# Tuning a nanobody against a bacterial antidote protein

The target is a bacterial plasmid maintenance system antidote protein of the XRE family.

Target sequence: MFMRAVHPGQVLKDELGELGITPTEFSRQIEVPPNRVSQIIAGKRSITGDTALRFGHWFGTDPQFWLNLQAQFDLAQADKETGDTIRHLPTRASLPPQPEQPRIV

Starting nanobody, numbered sequentially: EVQLVESGGGLVQAGGSLRLSCAASGFNFRLNPMGWYRQAPGKQRVVVASIVTKKYTNYPDSVKGRFTISRDNAKNTVYLQMNSLKPEDTAVYYCAKPLAGNFNEFHWGQGTQVTVSS

Structure prediction before any mutation:
């Protein structure tokens, strides 16, 4: 796997620390309530599209970076919590053949 | 245009060390994840190191403790320090940058050959 799962809030916290800016000042500069940033840093709030655009603009990076970190973290958490159960569910391959199933989906 | 240029490969005896460099251009380097992959003859290309920030790196068990990825944001350069090299580390090493936030597809450099003799 190219990158292990890490909560995007931890990456944000560490990068703001490297730059010497407080989460409160960062919140002010990107015009969001301070609790949005603090909840993301604490791992209690997911990054959404609006947030990813604001982070991308401020940091000068692709907003998709933040959403991809969030997606990788979400998948890792779900796998840890219910992955074994899910792996025992049937797959499409166990479905009996259908008489007129389309060839392309 | 994204360009990745690897250097630092060569022939080294087992137990030796090499330091690979990847000069990157054509994109905003800071906070763009970078990685090193390798491909041995007849094998698939596999990740050997990745980096987001200096604190967030990842390695497979086969190289953990021996290889270290690092980056210099001022020089737009990513490095791979390879220590305690083994003959099974022989491969072409590629610098990699994910496409537009896609961690499954990459821009690749041309590669640099690393050969570890016994």

All structures and effects on binding here are computed rather than measured.

## 1. Positions 53, 56 and 106

The nanobody gets valine in place of Thr53, asparagine in place of Tyr56 and tyrosine in place of Phe106. On the target, the threonine grazes Glu15, the phenylalanine meets Phe2, and the original tyrosine covers Val6, Gln10 and Val11 while hydrogen-bonding to Asp14.

These substitutions make for a worse predicted binder, with no reliable pose to explain why. The parent sequence, meaning the best design so far, changes only when a trial beats it.

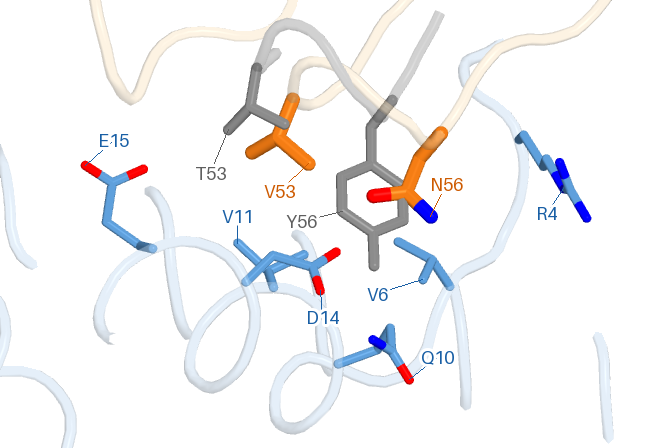
Asparagine in place of Tyr56 and valine in place of Thr53, with old side chains gray, new ones orange and target residues, including Val11 and Asp14, blue. Dashes in these pictures mark polar contacts in a single prediction; the discussion ignores those that don't recur across predictions.

## 2. Positions 32, 100 and 103

Next come glutamine in place of Asn32, asparagine in place of Ala100 and tryptophan in place of Phe103. Asn32 has no steady partner. In CDR3, Ala100 brushes target Asp62 and Gln64, and Phe103 rests on target Met3, Asn68 and Gln72.

The variant is predicted to bind more strongly and becomes the parent sequence. Asn100 hydrogen-bonds to target Asp62 and, through its backbone, Asn68, while the larger Trp103 ring adds target Phe65 and Leu69. Either could explain the gain; Gln32 remains unengaged.

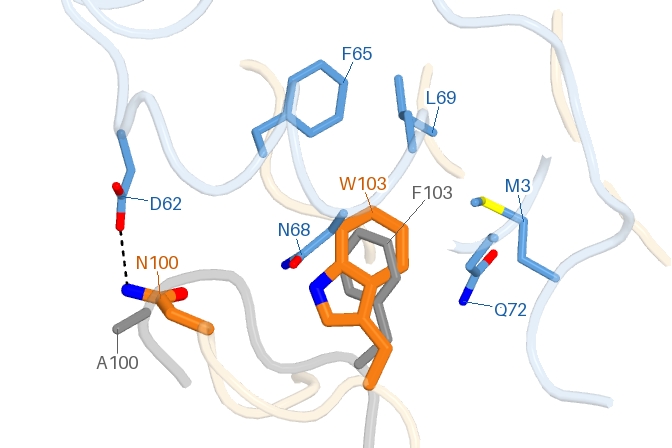
Tryptophan in place of Phe103 and asparagine in place of Ala100, near target Asp62, Phe65 and Leu69.

## 3. Positions 28, 31 and 35

CDR1 takes glutamine in place of Asn28, valine in place of Leu31 and alanine in place of Gly35. Asn28 hydrogen-bonds to the target's Gly60 backbone, Leu31 contacts target Glu15, Phe59, Thr61 and Phe65, and Gly35 grazes target Phe2.

The computed effect is to weaken binding. Ala35 settles against target Phe2, but Gln28 loses the hydrogen bond and the shorter Val31 misses target Thr61, which may outweigh that gain.

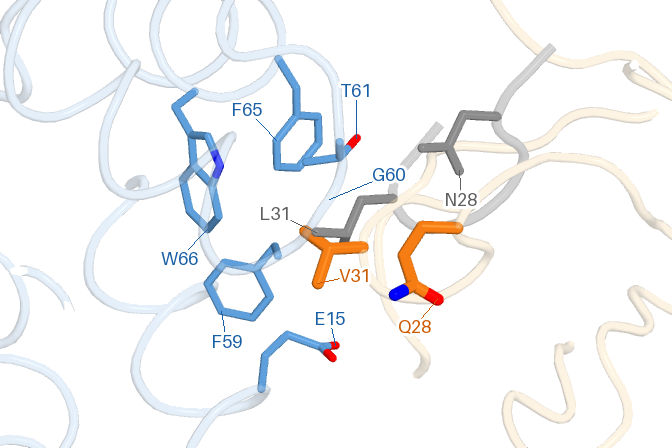
Valine in place of Leu31 and glutamine in place of Asn28, near target Phe59, Gly60 and Thr61.

## 4. Positions 31, 56 and 98

This trial puts valine in place of Leu31, threonine in place of Tyr56 and tyrosine in place of Pro98. The old residues' target partners include Phe59, Val11 and Phe2, respectively.

The result is a far worse predicted binder with no dependable pose. Shrinking two side chains while enlarging a third may spoil the fit.

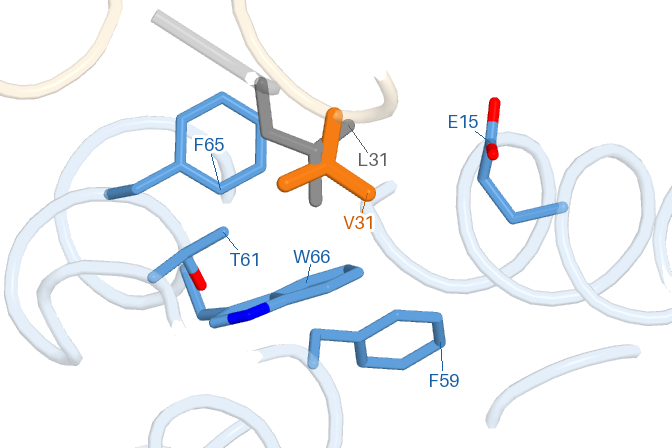
Valine in place of Leu31, near target Phe59 and Phe65.

## 5. Positions 56, 98 and 100

Here we have phenylalanine in place of Tyr56, glycine in place of Pro98 and leucine in place of Asn100. Tyr56 and Asn100 hydrogen-bond to target Asp14 and Asp62, respectively, and Pro98 touches target Phe2.

The modelled variant seems to bind less strongly than the parent sequence. All three interactions vanish and the nanobody shifts, perhaps partly because glycine loosens CDR3.

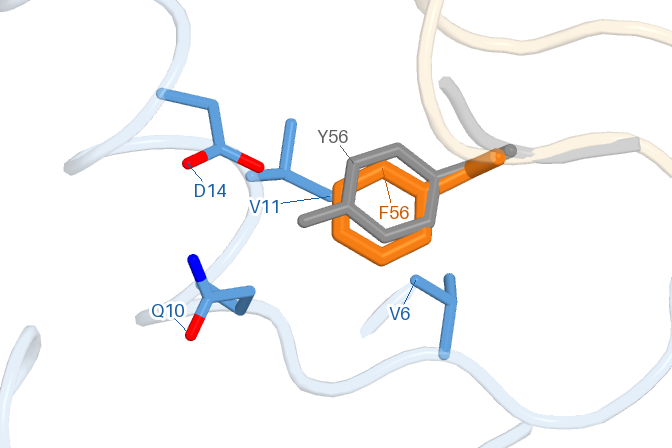
Phenylalanine in place of Tyr56, near target Val11 and Asp14.

## 6. Positions 28, 30 and 54

Serine goes in place of Asn28, serine in place of Arg30 and valine in place of Lys54. The asparagine bonds to target Gly60, and the two basic residues form salt bridges with target Glu15 and Glu18.

Together they weaken predicted binding. The hydrogen bond and both bridges disappear, suggesting that this acidic target helix prefers positive neighbors.

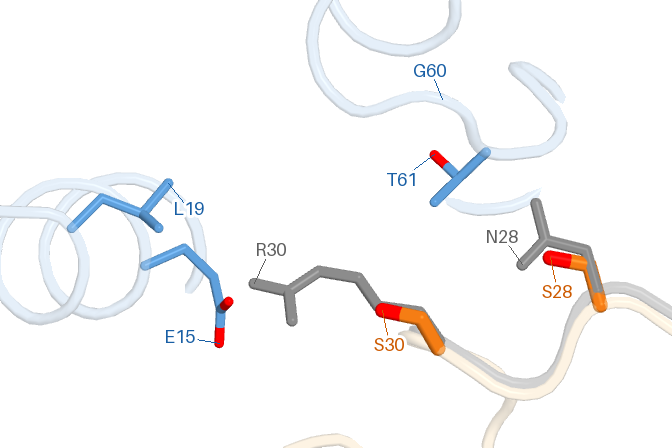
Serines in place of Arg30 and Asn28, near target Glu15 and Gly60.

## 7. Positions 33, 52 and 98

The substitutions are valine in place of Pro33, leucine in place of Val52 and leucine in place of Pro98. Between them, the originals cover target Phe2, Met3 and Phe65.

They make for an essentially unchanged predicted binder. Leu52 adds target Val11, Val33 trades target Phe65 for Met3, and Leu98 keeps target Phe2. This greasy patch apparently tolerates some hydrophobic exchanges.

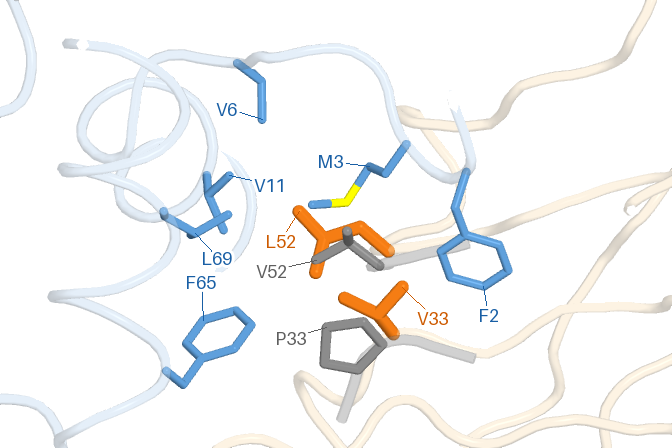
Leucine in place of Val52 and valine in place of Pro33, near target Phe2, Met3 and Phe65.

## 8. Positions 54, 100 and 103

Now arginine stands in place of Lys54, leucine in place of Asn100 and arginine in place of Trp103. Lys54 pairs with target Glu18, Asn100 bonds to target Asp62, and Trp103 lies along the target helix around Leu69.

This variant is expected to bind less strongly than the parent sequence. Arg54 preserves its salt bridge, so the likelier causes are Leu100 losing the hydrogen bonds and Arg103 finding no lasting contact.

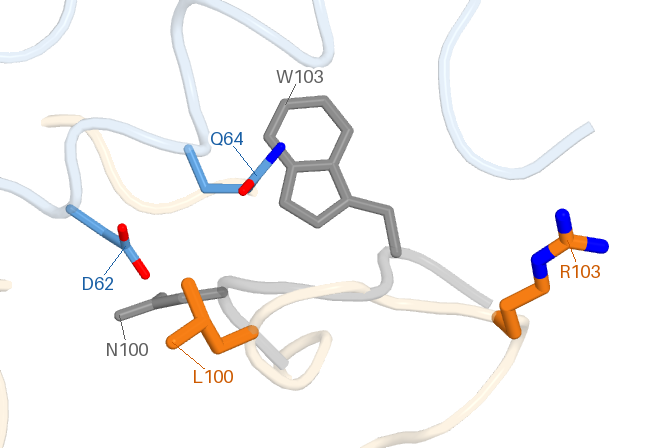
Arginine in place of Trp103 and leucine in place of Asn100, near target Asp62 and Gln64, with the old binder overlaid on the new pose.

## 9. Position 56

The only substitution is leucine in place of Tyr56, which touches target Val6, Gln10 and Val11 and bonds to Asp14.

It leaves predicted binding about as it is. Leucine keeps the first three contacts and gives up target Asp14, so tyrosine's hydrogen bond appears dispensable. The parent sequence retains tyrosine.

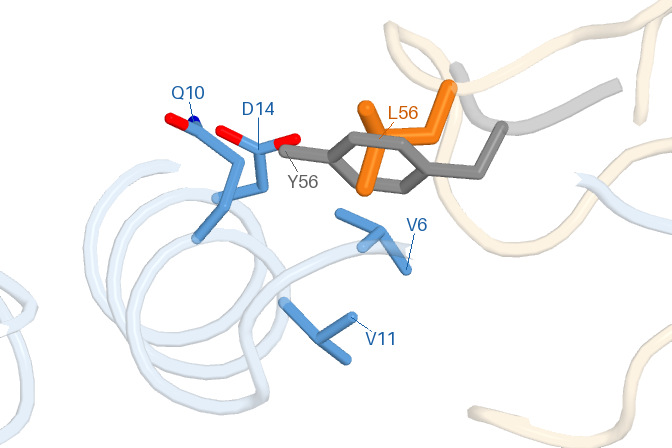
Leucine in place of Tyr56, near target Val6, Gln10, Val11 and Asp14.

## 10. Positions 52, 55 and 58

CDR2 receives isoleucine in place of Val52, arginine in place of Lys55 and aspartate in place of Asn58. Val52 touches target Met3 and Phe65, Lys55 forms a salt bridge with target Asp14, and Asn58 leans on target Arg4.

These make for a better predicted binder, and all three carry forward. Ile52 reaches target Val11, and Asp58 gains a salt bridge to target Arg4 plus a hydrogen bond to its backbone. Those additions plausibly outweigh the bridge lost at Arg55.

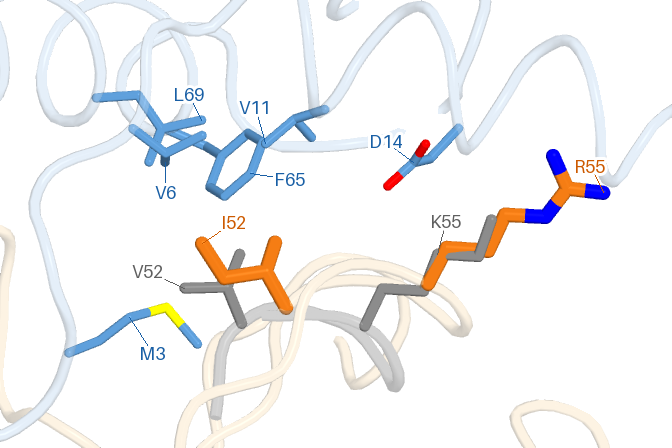
Isoleucine in place of Val52 and arginine in place of Lys55, near target Val11, Asp14 and Phe65.

## 11. Positions 30, 50 and 52

This trial has lysine in place of Arg30, glycine in place of Ser50 and asparagine in place of Ile52. Arg30 pairs with target Glu15, Ser50 hydrogen-bonds to the target's Phe2 backbone, and Ile52 nestles among target Met3, Val11 and Phe65.

The variant is predicted to bind far less strongly and yields no trustworthy pose. A polar asparagine amid hydrophobic residues is one plausible culprit.

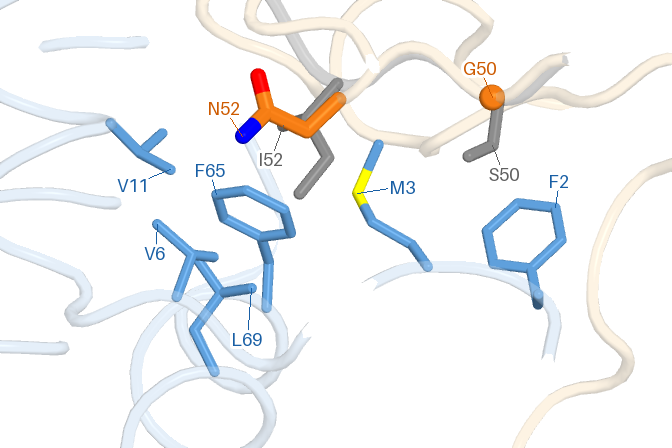
Asparagine in place of Ile52 and glycine in place of Ser50, overlaid on the earlier pose near target Phe2, Met3 and Phe65.

## 12. Position 56

Leucine goes in place of Tyr56 again. In the current parent sequence, the tyrosine touches only target Val6.

The substitution strengthens predicted binding and is kept. Leu56 lies against target Gln10 and Val11. It was neutral in trial 9, so context seems to matter: after the neighboring CDR2 changes, tyrosine has less to offer.

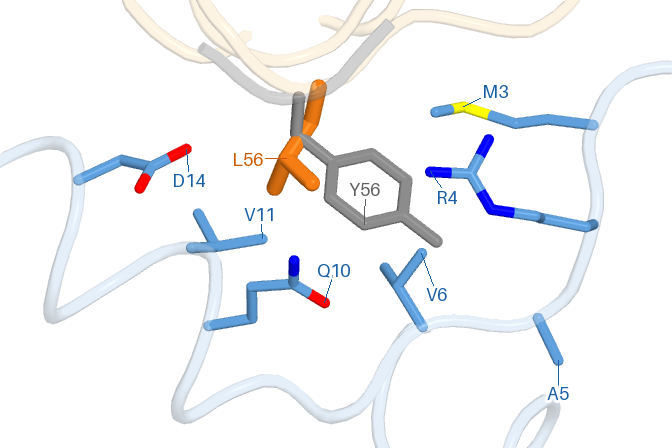
Leucine in place of Tyr56, near target Val6, Gln10 and Val11.

## 13. Positions 52, 56 and 99

Next are valine in place of Ile52, tyrosine in place of Leu56 and lysine in place of Leu99. Ile52 and Leu56 share target Val11, while Leu99 has no stable partner.

The combination makes for a far worse predicted binder. Val52 loses target Phe65, and Tyr56 meets only target Val6. The two reversions probably contribute, though Lys99, also without a partner, could act indirectly.

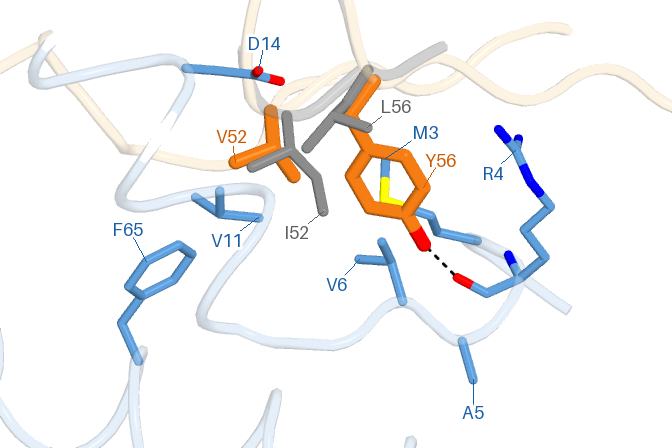
Tyrosine in place of Leu56 and valine in place of Ile52, near target Val6, Val11 and Phe65.

## 14. Position 52

Valine in place of Ile52 now comes alone, at the contact with target Met3, Val11 and Phe65.

The modelled variant binds less strongly than the parent sequence. Valine touches the same residues, but Asp58 loses its salt bridge to target Arg4. Isoleucine's extra carbon may fill the space better and steady CDR2.

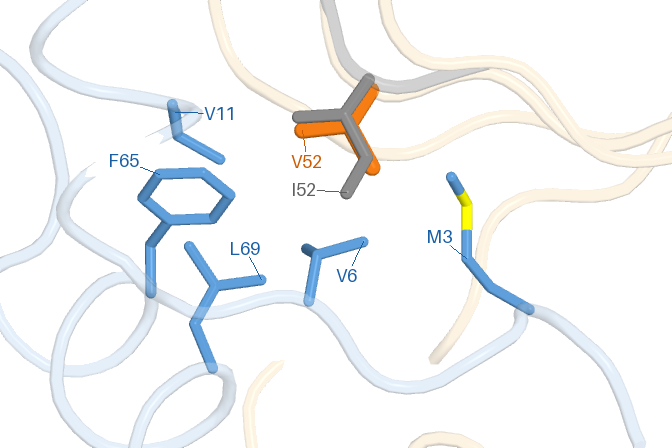
Valine in place of Ile52, near target Met3, Val11 and Phe65.

## 15. Positions 33, 53 and 106

Alanine goes in place of Pro33, leucine in place of Thr53 and leucine in place of Phe106. Pro33 and Phe106 both press on target Phe2, and Thr53 now hydrogen-bonds to target Asp14.

The effect is to weaken predicted binding sharply. Ala33 and Leu106 let go of target Phe2, and Leu53 has no hydroxyl to offer target Asp14. Lost packing and lost bonding may both contribute.

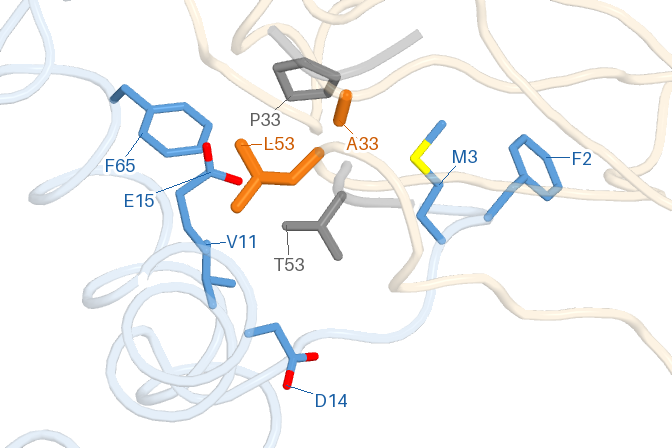
Leucine in place of Thr53 and alanine in place of Pro33, near target Phe2 and Asp14.

## 16. Position 50

Here tyrosine sits in place of Ser50, which touches target Phe2 and Met3 and bonds to the former's backbone.

This makes for a worse predicted binder. Tyr50 contacts target Met1 and Phe2, but the hydrogen bond goes, and the nanobody's Tyr37, Pro98 and Phe106 all lose target Phe2. The bulky ring probably crowds their shared pocket.

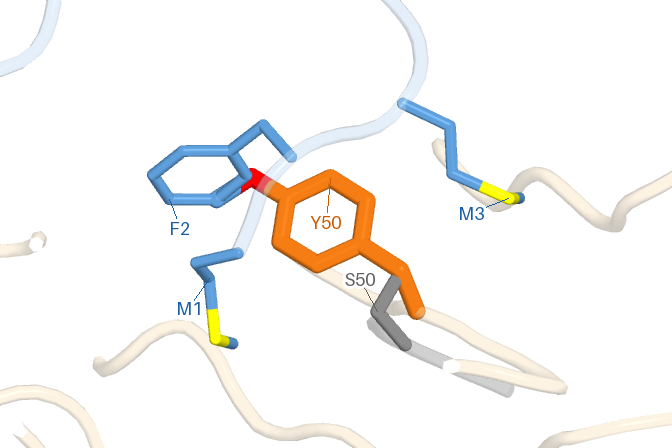
Tyrosine in place of Ser50, near target Met1, Phe2 and Met3.

## 17. Position 33

Isoleucine goes in place of Pro33, which rests against target Phe2 and Phe65.

The variant is predicted to bind about as strongly as the parent sequence, so proline stays. Ile33 meets target Met1 instead, while the nanobody's Val47 picks up target Phe2, possibly compensating.

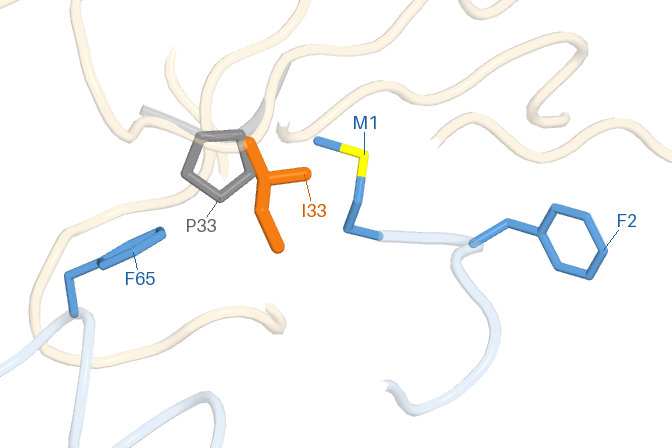
Isoleucine in place of Pro33, near target Met1, Phe2 and Phe65.

## What this target wants

The best design comes from trial 12: EVQLVESGGGLVQAGGSLRLSCAASGFNFRLQPMGWYRQAPGKQRVVVASIITKRLTDYPDSVKGRFTISRDNAKNTVYLQMNSLKPEDTAVYYCAKPLNGNWNEFHWGQGTQVTVSS

It carries Gln32, Ile52, Arg55, Leu56, Asp58, Asn100 and Trp103. Predicted binding is far better than at the start, with moderate confidence in the modelled interface.

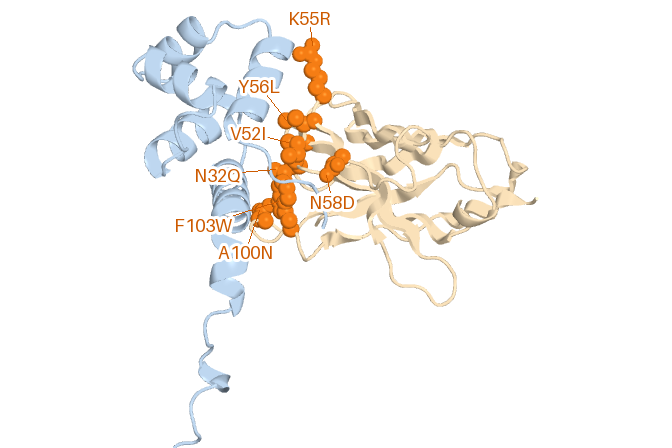
The final complex, with the target pale blue, the nanobody pale orange and substituted side chains as orange spheres.

The predictions favor a hydrophobic center. The nanobody's Pro33, Tyr37, Pro98, Trp103 and Phe106 surround target Phe2, with a small Ser50 bonding to its backbone. Near target Val11, they favor aliphatic Ile52 and Leu56, the two substitutions whose benefit was isolated, although leucine helps only in the later background.

Around that center, the favored design has complementary polar groups: positive Arg30 and Lys54 for target Glu15 and Glu18, negative Asp58 for target Arg4, and hydrogen bonds from Asn28 and Thr53 to target Gly60 and Asp14. These preferences, like that for Trp103, rest on grouped substitutions and are less certain.

The predictions argue against a bulky ring at nanobody position 50 and, more tentatively, against polar residues at 52, charge at 103, removing the positive pair at 30 and 54, or trimming several side chains around target Phe2 at once.